A binder for this prophage protein from Gammaproteobacteria faced a surface of mixed chemistry. The basic target residues K88, R89, K90 and K103 lay around a stretch containing Y97, H98, P99, L100 and I101, with acidic E53 on a nearby helix. The problem was to cover the nonpolar parts while accommodating the charges. Every structure and effect described here was computed, and none was measured.

Target sequence: MISTLKFNELEKRVVALELALTSMQRKGSVPEGMALLTTLATEMGLSTCKAEELARNCGVMIVRHGNGHAVHEAKFREAALIIIKGAKRKYGSKYWYHPLIGKFTMSVRPQL

Starting minibinder: SVNEAQYLVFVGDPDGAIRALERLAREVGRERVIRMARRVIRDDGEEEPEMARVFEEGIRRLQ

Computed backbone of the complex, before any changes:
Amino acid sequence: MISTLKFNELEKRVVALELALTSMQRKGSVPEGMALLTTLATEMGLSTCKAEELARNCGVMIVRHGNGHAVHEAKFREAALIIIKGAKRKYGSKYWYHPLIGKFTMSVRPQL
Amino acid sequence: SVNEAQYLVFVGDPDGAIRALERLAREVGRERVIRMARRVIRDDGEEEPEMARVFEEGIRRLQ
Repeated sequence: MISTLKFNELEKRVVALELALTSMQRKGSVPEGMALLTTLATEMGLSTCKAEELARNCGVMIVRHGNGHAVHEAKFREAALIIIKGAKRKYGSKYWYHPLIGKFTMSVRPQL
Repeated sequence: SVNEAQYLVFVGDPDGAIRALERLAREVGRERVIRMARRVIRDDGEEEPEMARVFEEGIRRLQ
């Protein structure tokens, strides 16, 4: 039989683990100031391929990390906002165009 | 890559798009640019015939 104190302690630990797991999913095992390219691509509604083109063409630091890449998070976010502000589309089309990343889609318009 | 050329066709500057393809060819080689351009024509050409026409002209100039 688990005492009330042990039950409450376990609940606190579960909540802490859930918060840590969420934090780890956002940051993974990346260096301070870096983020996984796939995480940022998902947040911006870009394909991983287009997010990689954005980073490379805007001069954002990008390094291999595991089977993928990590990027300088603040610089990537800054560059992405500039690209999105400069992108063009026909009204009602799902396709956007920008000189640096060409024709692309955005599944979610990120906060400017 | 051919991203700038694709954008220039979209905004109504086909001559600029061809110049961008020629500039890219000087940087990475004609054969690579031709392969990239054929991919654009294959992927986007039915929905965007003007894109295909401009990229086909760019290929002809690079050959």

The 63-residue binder presented mainly its first helix, supported by helix 3 and the following loop. Each mutant was compared with the parent, the best design up to that point. All edits were in the binder.

## Mutant 1: Q6D/F10M

Both edits fell in helix 1. Binder Q6 lay against target Y97 and K103 and hydrogen-bonded to the K103 backbone, while F10 rested on target K88, R89, K90 and Y97. Predicted affinity was far lower, and the mutant could not be placed reliably. Shortening one side chain and removing the other's ring may have left Y97 poorly covered.

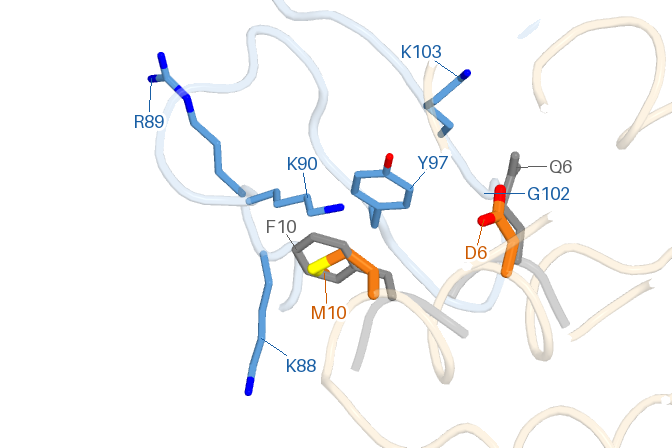
Q6D/F10M near target K88, R89, K90, Y97 and K103, with old side chains gray, new ones orange and target residues blue. These views use one predicted model apiece and draw its polar contacts as dashes; only those that persist from model to model count as bonds in the text.

## Mutant 2: Q6W/F10W

The same two neighbors of target Y97 became tryptophans. This was predicted to diminish binding greatly, and no dependable complex emerged. Two bulky indoles one helical turn apart may have crowded the site.

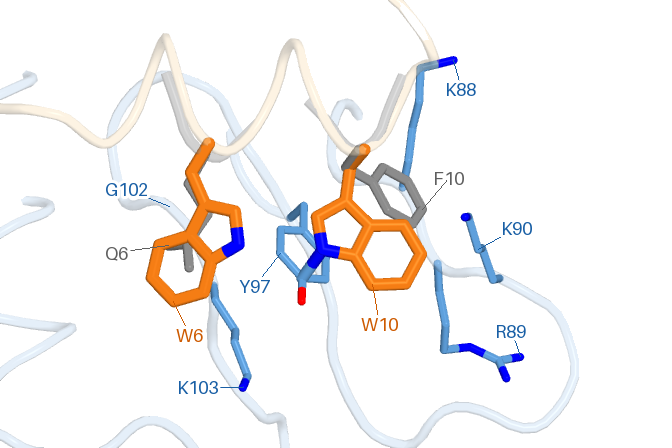
Q6W/F10W beside target K88, R89, K90, Y97 and K103.

## Mutant 3: Q6H/V11E

Q6, beside target Y97 and K103, changed together with V11, which only grazed target K88. The pair was predicted to boost binding greatly, and this mutant became the parent. H6 kept both neighbors but lost the backbone hydrogen bond. E11 formed a salt bridge with K88, and binder E47 gained one with K103. A compact ring against Y97 and the added charge pairs were both plausible contributors.

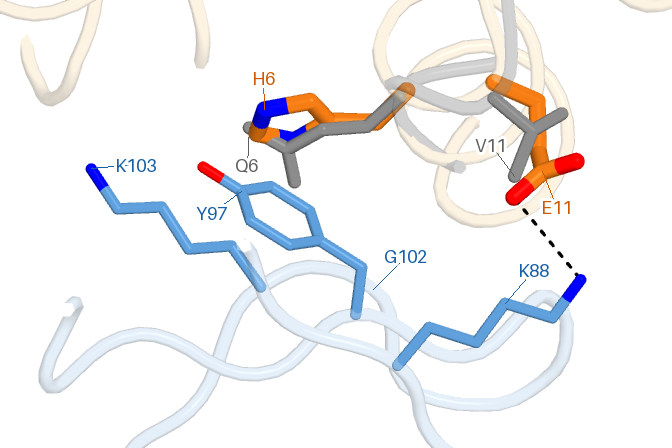
Q6H/V11E with target K88, Y97 and K103.

## Mutant 4: F10A/E11D

In the new parent, F10 touched target K88, R89 and Y97, and E11 paired with K88. Trimming both gave lower predicted affinity. D11 preserved the salt bridge and lay against K88, but A10 reached only Y97. The likelier cost was loss of the phenyl ring, which can cover the hydrocarbon stems of lysine and arginine.

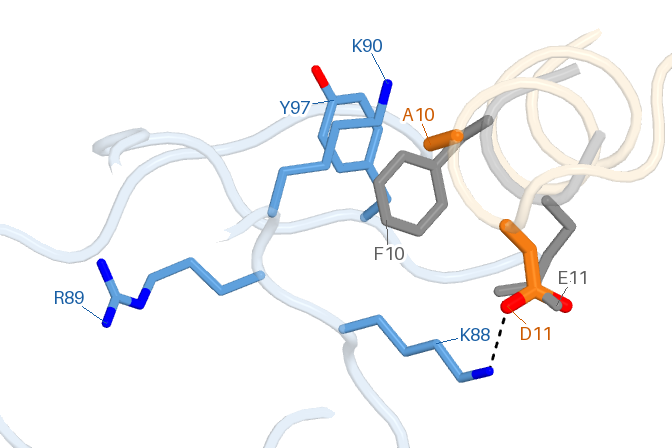
F10A/E11D with target K88, R89, K90 and Y97.

## Mutant 5: S1G/E4D

Terminal S1 had no lasting target contact, and E4 made a backbone-to-backbone hydrogen bond with target P99. Modelled binding fell steeply, leaving the binder's position uncertain. The contacts did not explain this, since aspartate offers the same backbone. The edits may have unsettled the start of helix 1.

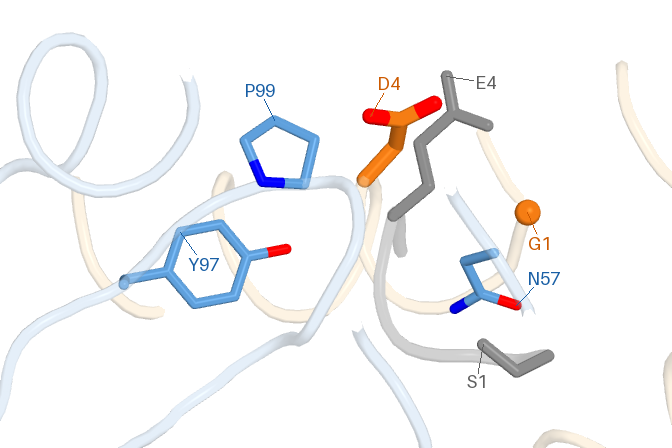
S1G/E4D near target N57, Y97 and P99.

## Mutant 6: N3E/E4R

Binder N3 hydrogen-bonded to target E53 and the L100 backbone while nestling against L100, I101 and G102; E4 bonded to P99. The mutant had much lower predicted affinity. R4 kept the backbone bond, whereas E3 retained its packing but lost its hydrogen bonds and put a negative charge near E53. Exchanging a hydrogen-bond donor for a repelling carboxylate was the probable cause.

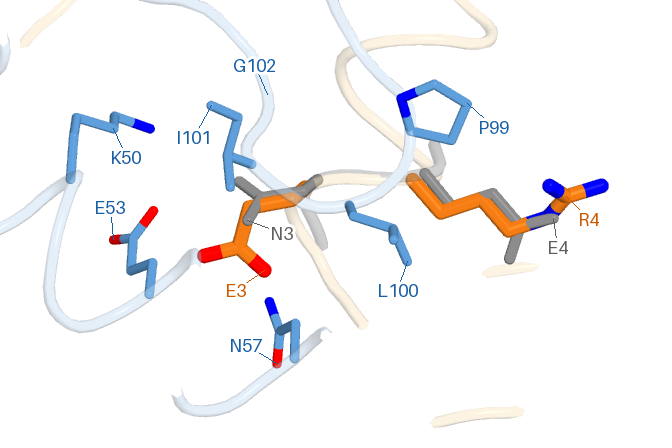
N3E/E4R among target E53, P99, L100, I101 and G102.

## Mutant 7: Y7V/F10D/E11W

Binder Y7 lay across target Y97, H98 and P99, F10 met K88, R89 and Y97, and E11 paired with K88. Replacing all three was predicted to weaken binding severely. No credible arrangement was found, perhaps because the helix had lost both central rings and a salt bridge.

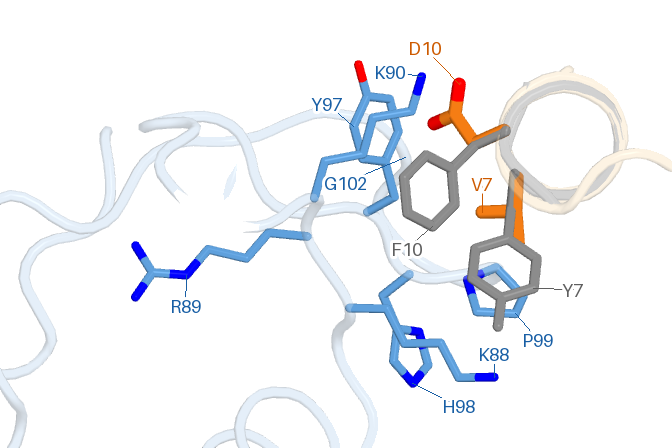
Y7V and F10D, laid onto the parent's pose, near target K88, R89, Y97, H98 and P99.

## Mutant 8: Y7K/E48N

Y7, over target Y97, H98 and P99, changed along with loop residue E48. That glutamate lay against target Y97 and K103, hydrogen-bonding to the first and forming a salt bridge with the second. Expected affinity dropped sharply, and the binding mode was unresolved. Adding a cation and removing an anion probably suited this basic patch poorly, as may the loss of the ring.

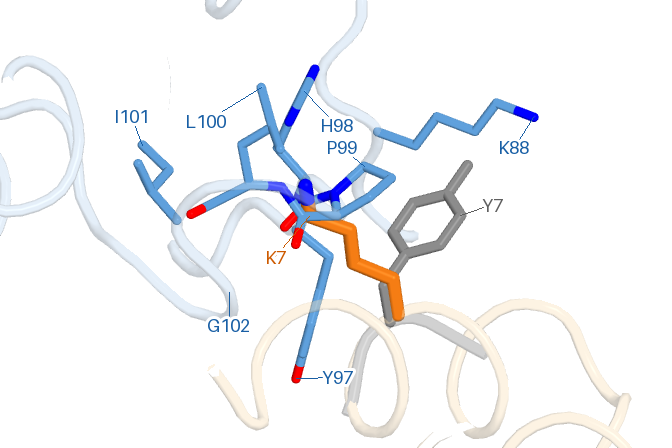
Y7K, laid onto the parent's pose, beside target K88, Y97, H98 and P99.

## Mutant 9: E11V/E46R/A52K

E11, the partner of target K88, reverted to valine. E46 in helix 3 and A52 in helix 4, neither in steady contact with the target, became basic. Predicted affinity was higher, and all three edits were carried forward. V11 rested against K88, as binder Y7 now did again, while R46 and K52 stayed clear of the target. The K88 salt bridge thus appeared dispensable, although the gain could have come from packing or from indirect effects of the other edits.

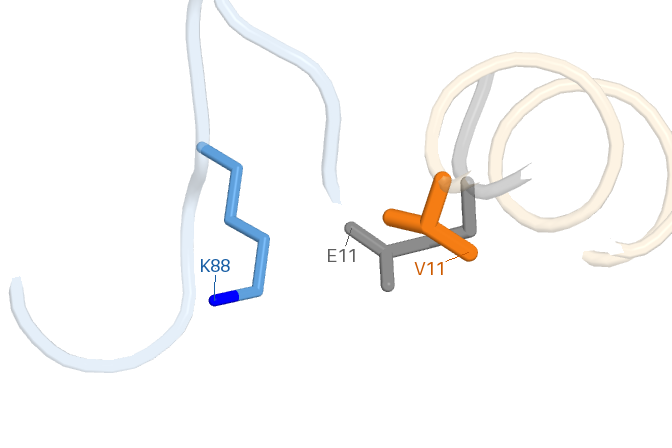
E11V next to target K88.

## Mutant 10: E27R/E47Q

E27 in helix 2 lay away from the interface, and E47 in helix 3 formed a salt bridge with target K103. Together the edits were predicted to boost binding, making this the next parent. Q47 hydrogen-bonded to K103, and R27 found no regular partner. With binder D44 and E48 already paired to that lysine, a neutral amide may have eased crowding of negative charge, though E27R could also have contributed.

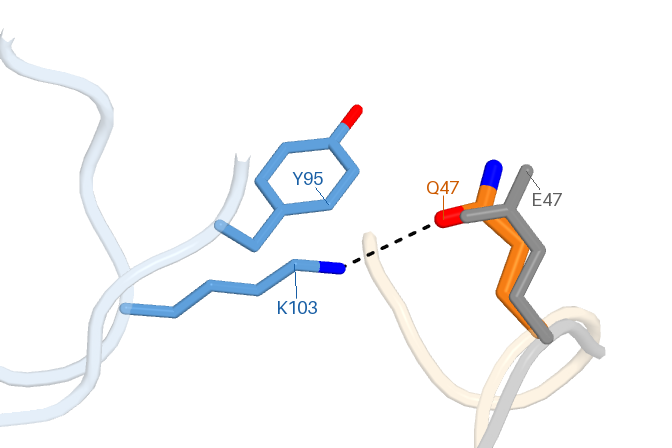
E47Q near target Y95 and K103.

## Mutant 11: Y7T/F10L

Y7 now touched target K88, Y97, H98 and P99, and F10 touched K88, R89, K90 and Y97. A large loss of predicted affinity followed their replacement, with no trustworthy placement. Threonine and leucine presumably could not reproduce the broad, flat surfaces of the rings.

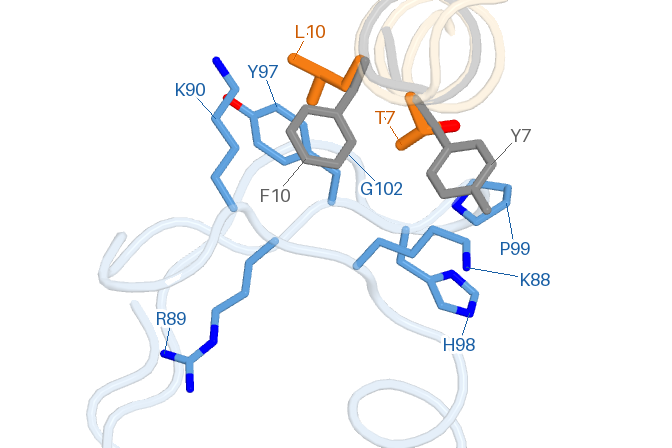
Y7T/F10L, laid onto the parent's pose, with target K88, R89, K90, Y97, H98 and P99.

## Mutant 12: F10I/D44Q/E48A

F10 covered target K88 through K90 and Y97, while D44 and E48 held salt bridges to K103. Computed binding was far weaker, and the binder sat differently. I10 met target L100, Q44 met P99, and A48 had no persistent contact. Removing the ring and both acids apparently left too little to fix the original orientation.

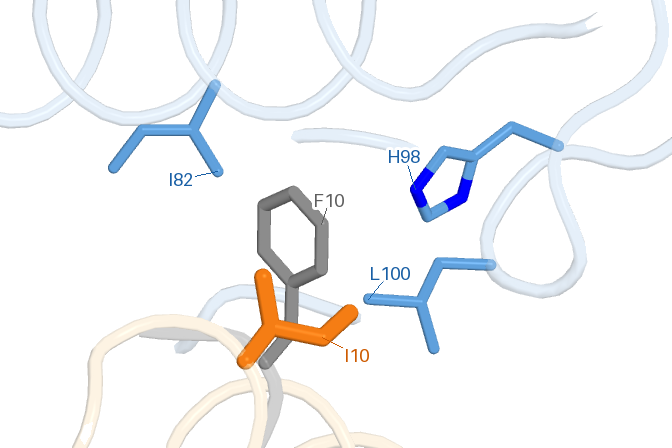
F10I near target I82, H98 and L100, with the old binder laid onto the new pose.

## Mutant 13: F10D/D15E/E48D

These edits altered F10 in the basic target loop, noncontacting D15 in helix 2, and E48 beside target Y97 and K103. They were predicted to diminish binding greatly, and no convincing complex formed. Nearby positive charge evidently did not ensure that aspartate could replace a ring, and D48 may have been too short for its partners.

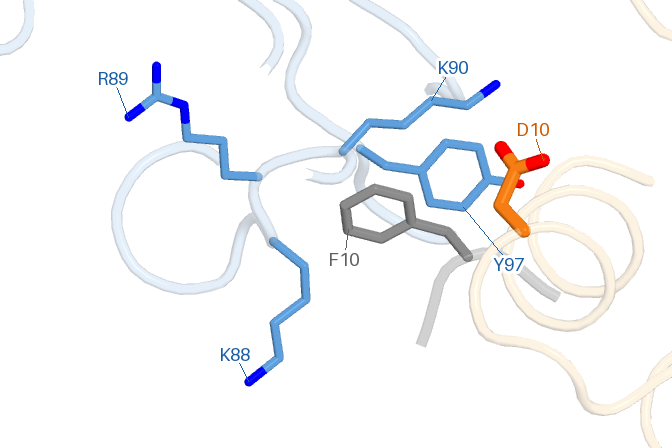
F10D beside target K88, R89, K90 and Y97.

## Mutant 14: E4D/V11L/D44A

Binder E4 bonded to the target P99 backbone, V11 touched K88, and D44 paired with K103. Predicted affinity was much lower, with the pose left in doubt. Alanine could not keep the salt bridge, but E4D, shared with mutant 5, was also suspect.

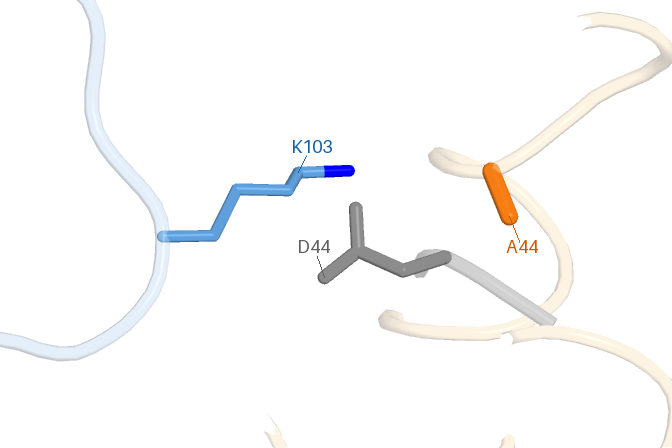
D44A next to target K103.

## Mutant 15: Y7F/E48I

Y7, against target K88 and Y97 through P99, lost only its hydroxyl, while E48, the partner of Y97 and K103, became nonpolar. Modelled binding declined heavily, and the binder found no settled position. Isoleucine could supply neither of E48's polar interactions, a likely cost, although a role for the hydroxyl was not excluded.

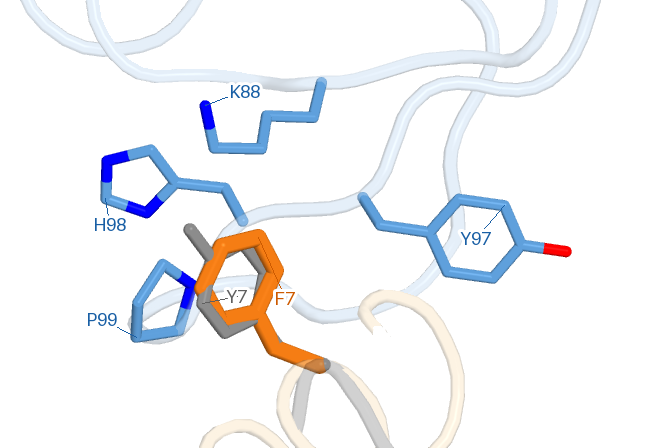
Y7F, laid onto the parent's pose, with target K88, Y97, H98 and P99.

## Mutant 16: E4P/F10L

E4 made its backbone bond to target P99, and F10 adjoined K88 through K90 and Y97. The edits gave far lower predicted affinity and no reliable structure for the complex. Proline lacks a backbone NH to donate, and leucine lacks an aromatic face, so either may have been responsible.

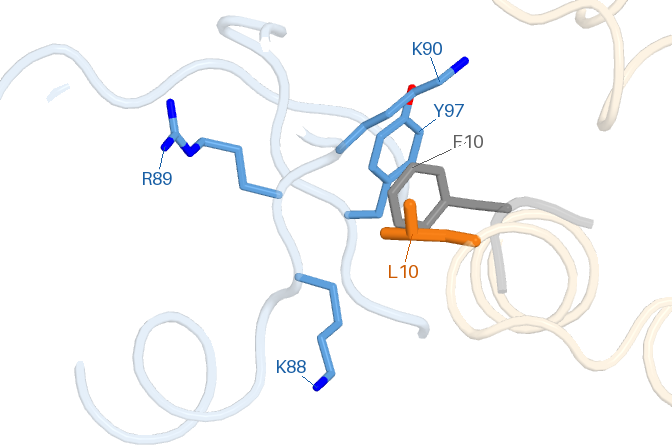
F10L near target K88, R89, K90 and Y97.

## Mutant 17: F10N/E48D

F10 and E48, which both touched target Y97, were replaced by smaller polar residues. Binding was predicted to be greatly diminished, and the docking was uncertain. As in mutant 13, losing the ring while shortening the acid probably weakened the hold around Y97 and K103.

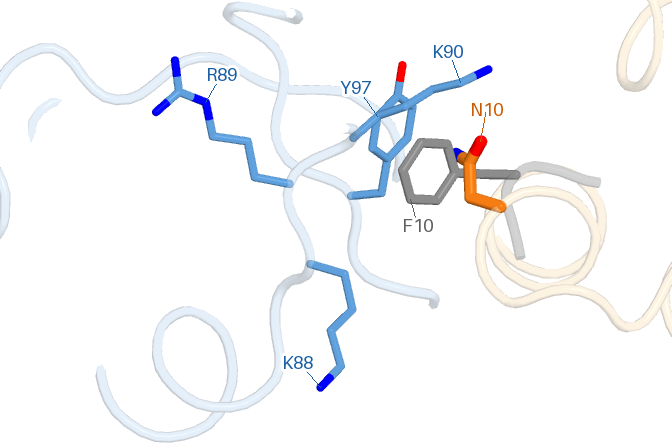
F10N with target K88, R89, K90 and Y97.

## The resulting design

Mutant 10 was the best overall, carrying Q6H/E27R/E46R/E47Q/A52K relative to the start. Its predicted affinity was far higher than the starting design's, and its interface was modelled with confidence.

Final sequence: SVNEAHYLVFVGDPDGAIRALERLARRVGRERVIRMARRVIRDDGRQEPEMKRVFEEGIRRLQ

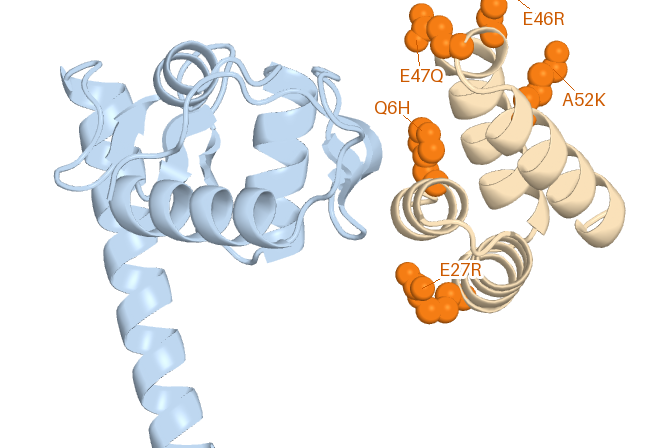
The final complex, with the target pale blue, the binder pale orange and side chains differing from the start as orange spheres.

The predictions favored an aromatic face on binder helix 1: H6 against target Y97 and K103, Y7 across K88 and Y97 through P99, and F10 against K88 through K90 and Y97. Valine sufficed at position 11 beside K88. At the start of the helix, they favored the amide of N3 for target E53 and the L100 backbone, with E4 preserving the backbone bond to P99. Around target K103, they favored acidic D44 and E48 alongside neutral Q47.

They disfavored designs with an acid at position 3, aspartate or proline at 4, any tested replacement of Y7 or F10, or loss or shortening of the acids at 44 and 48. Because edits always came in combination, these preferences remained inferences about individual positions.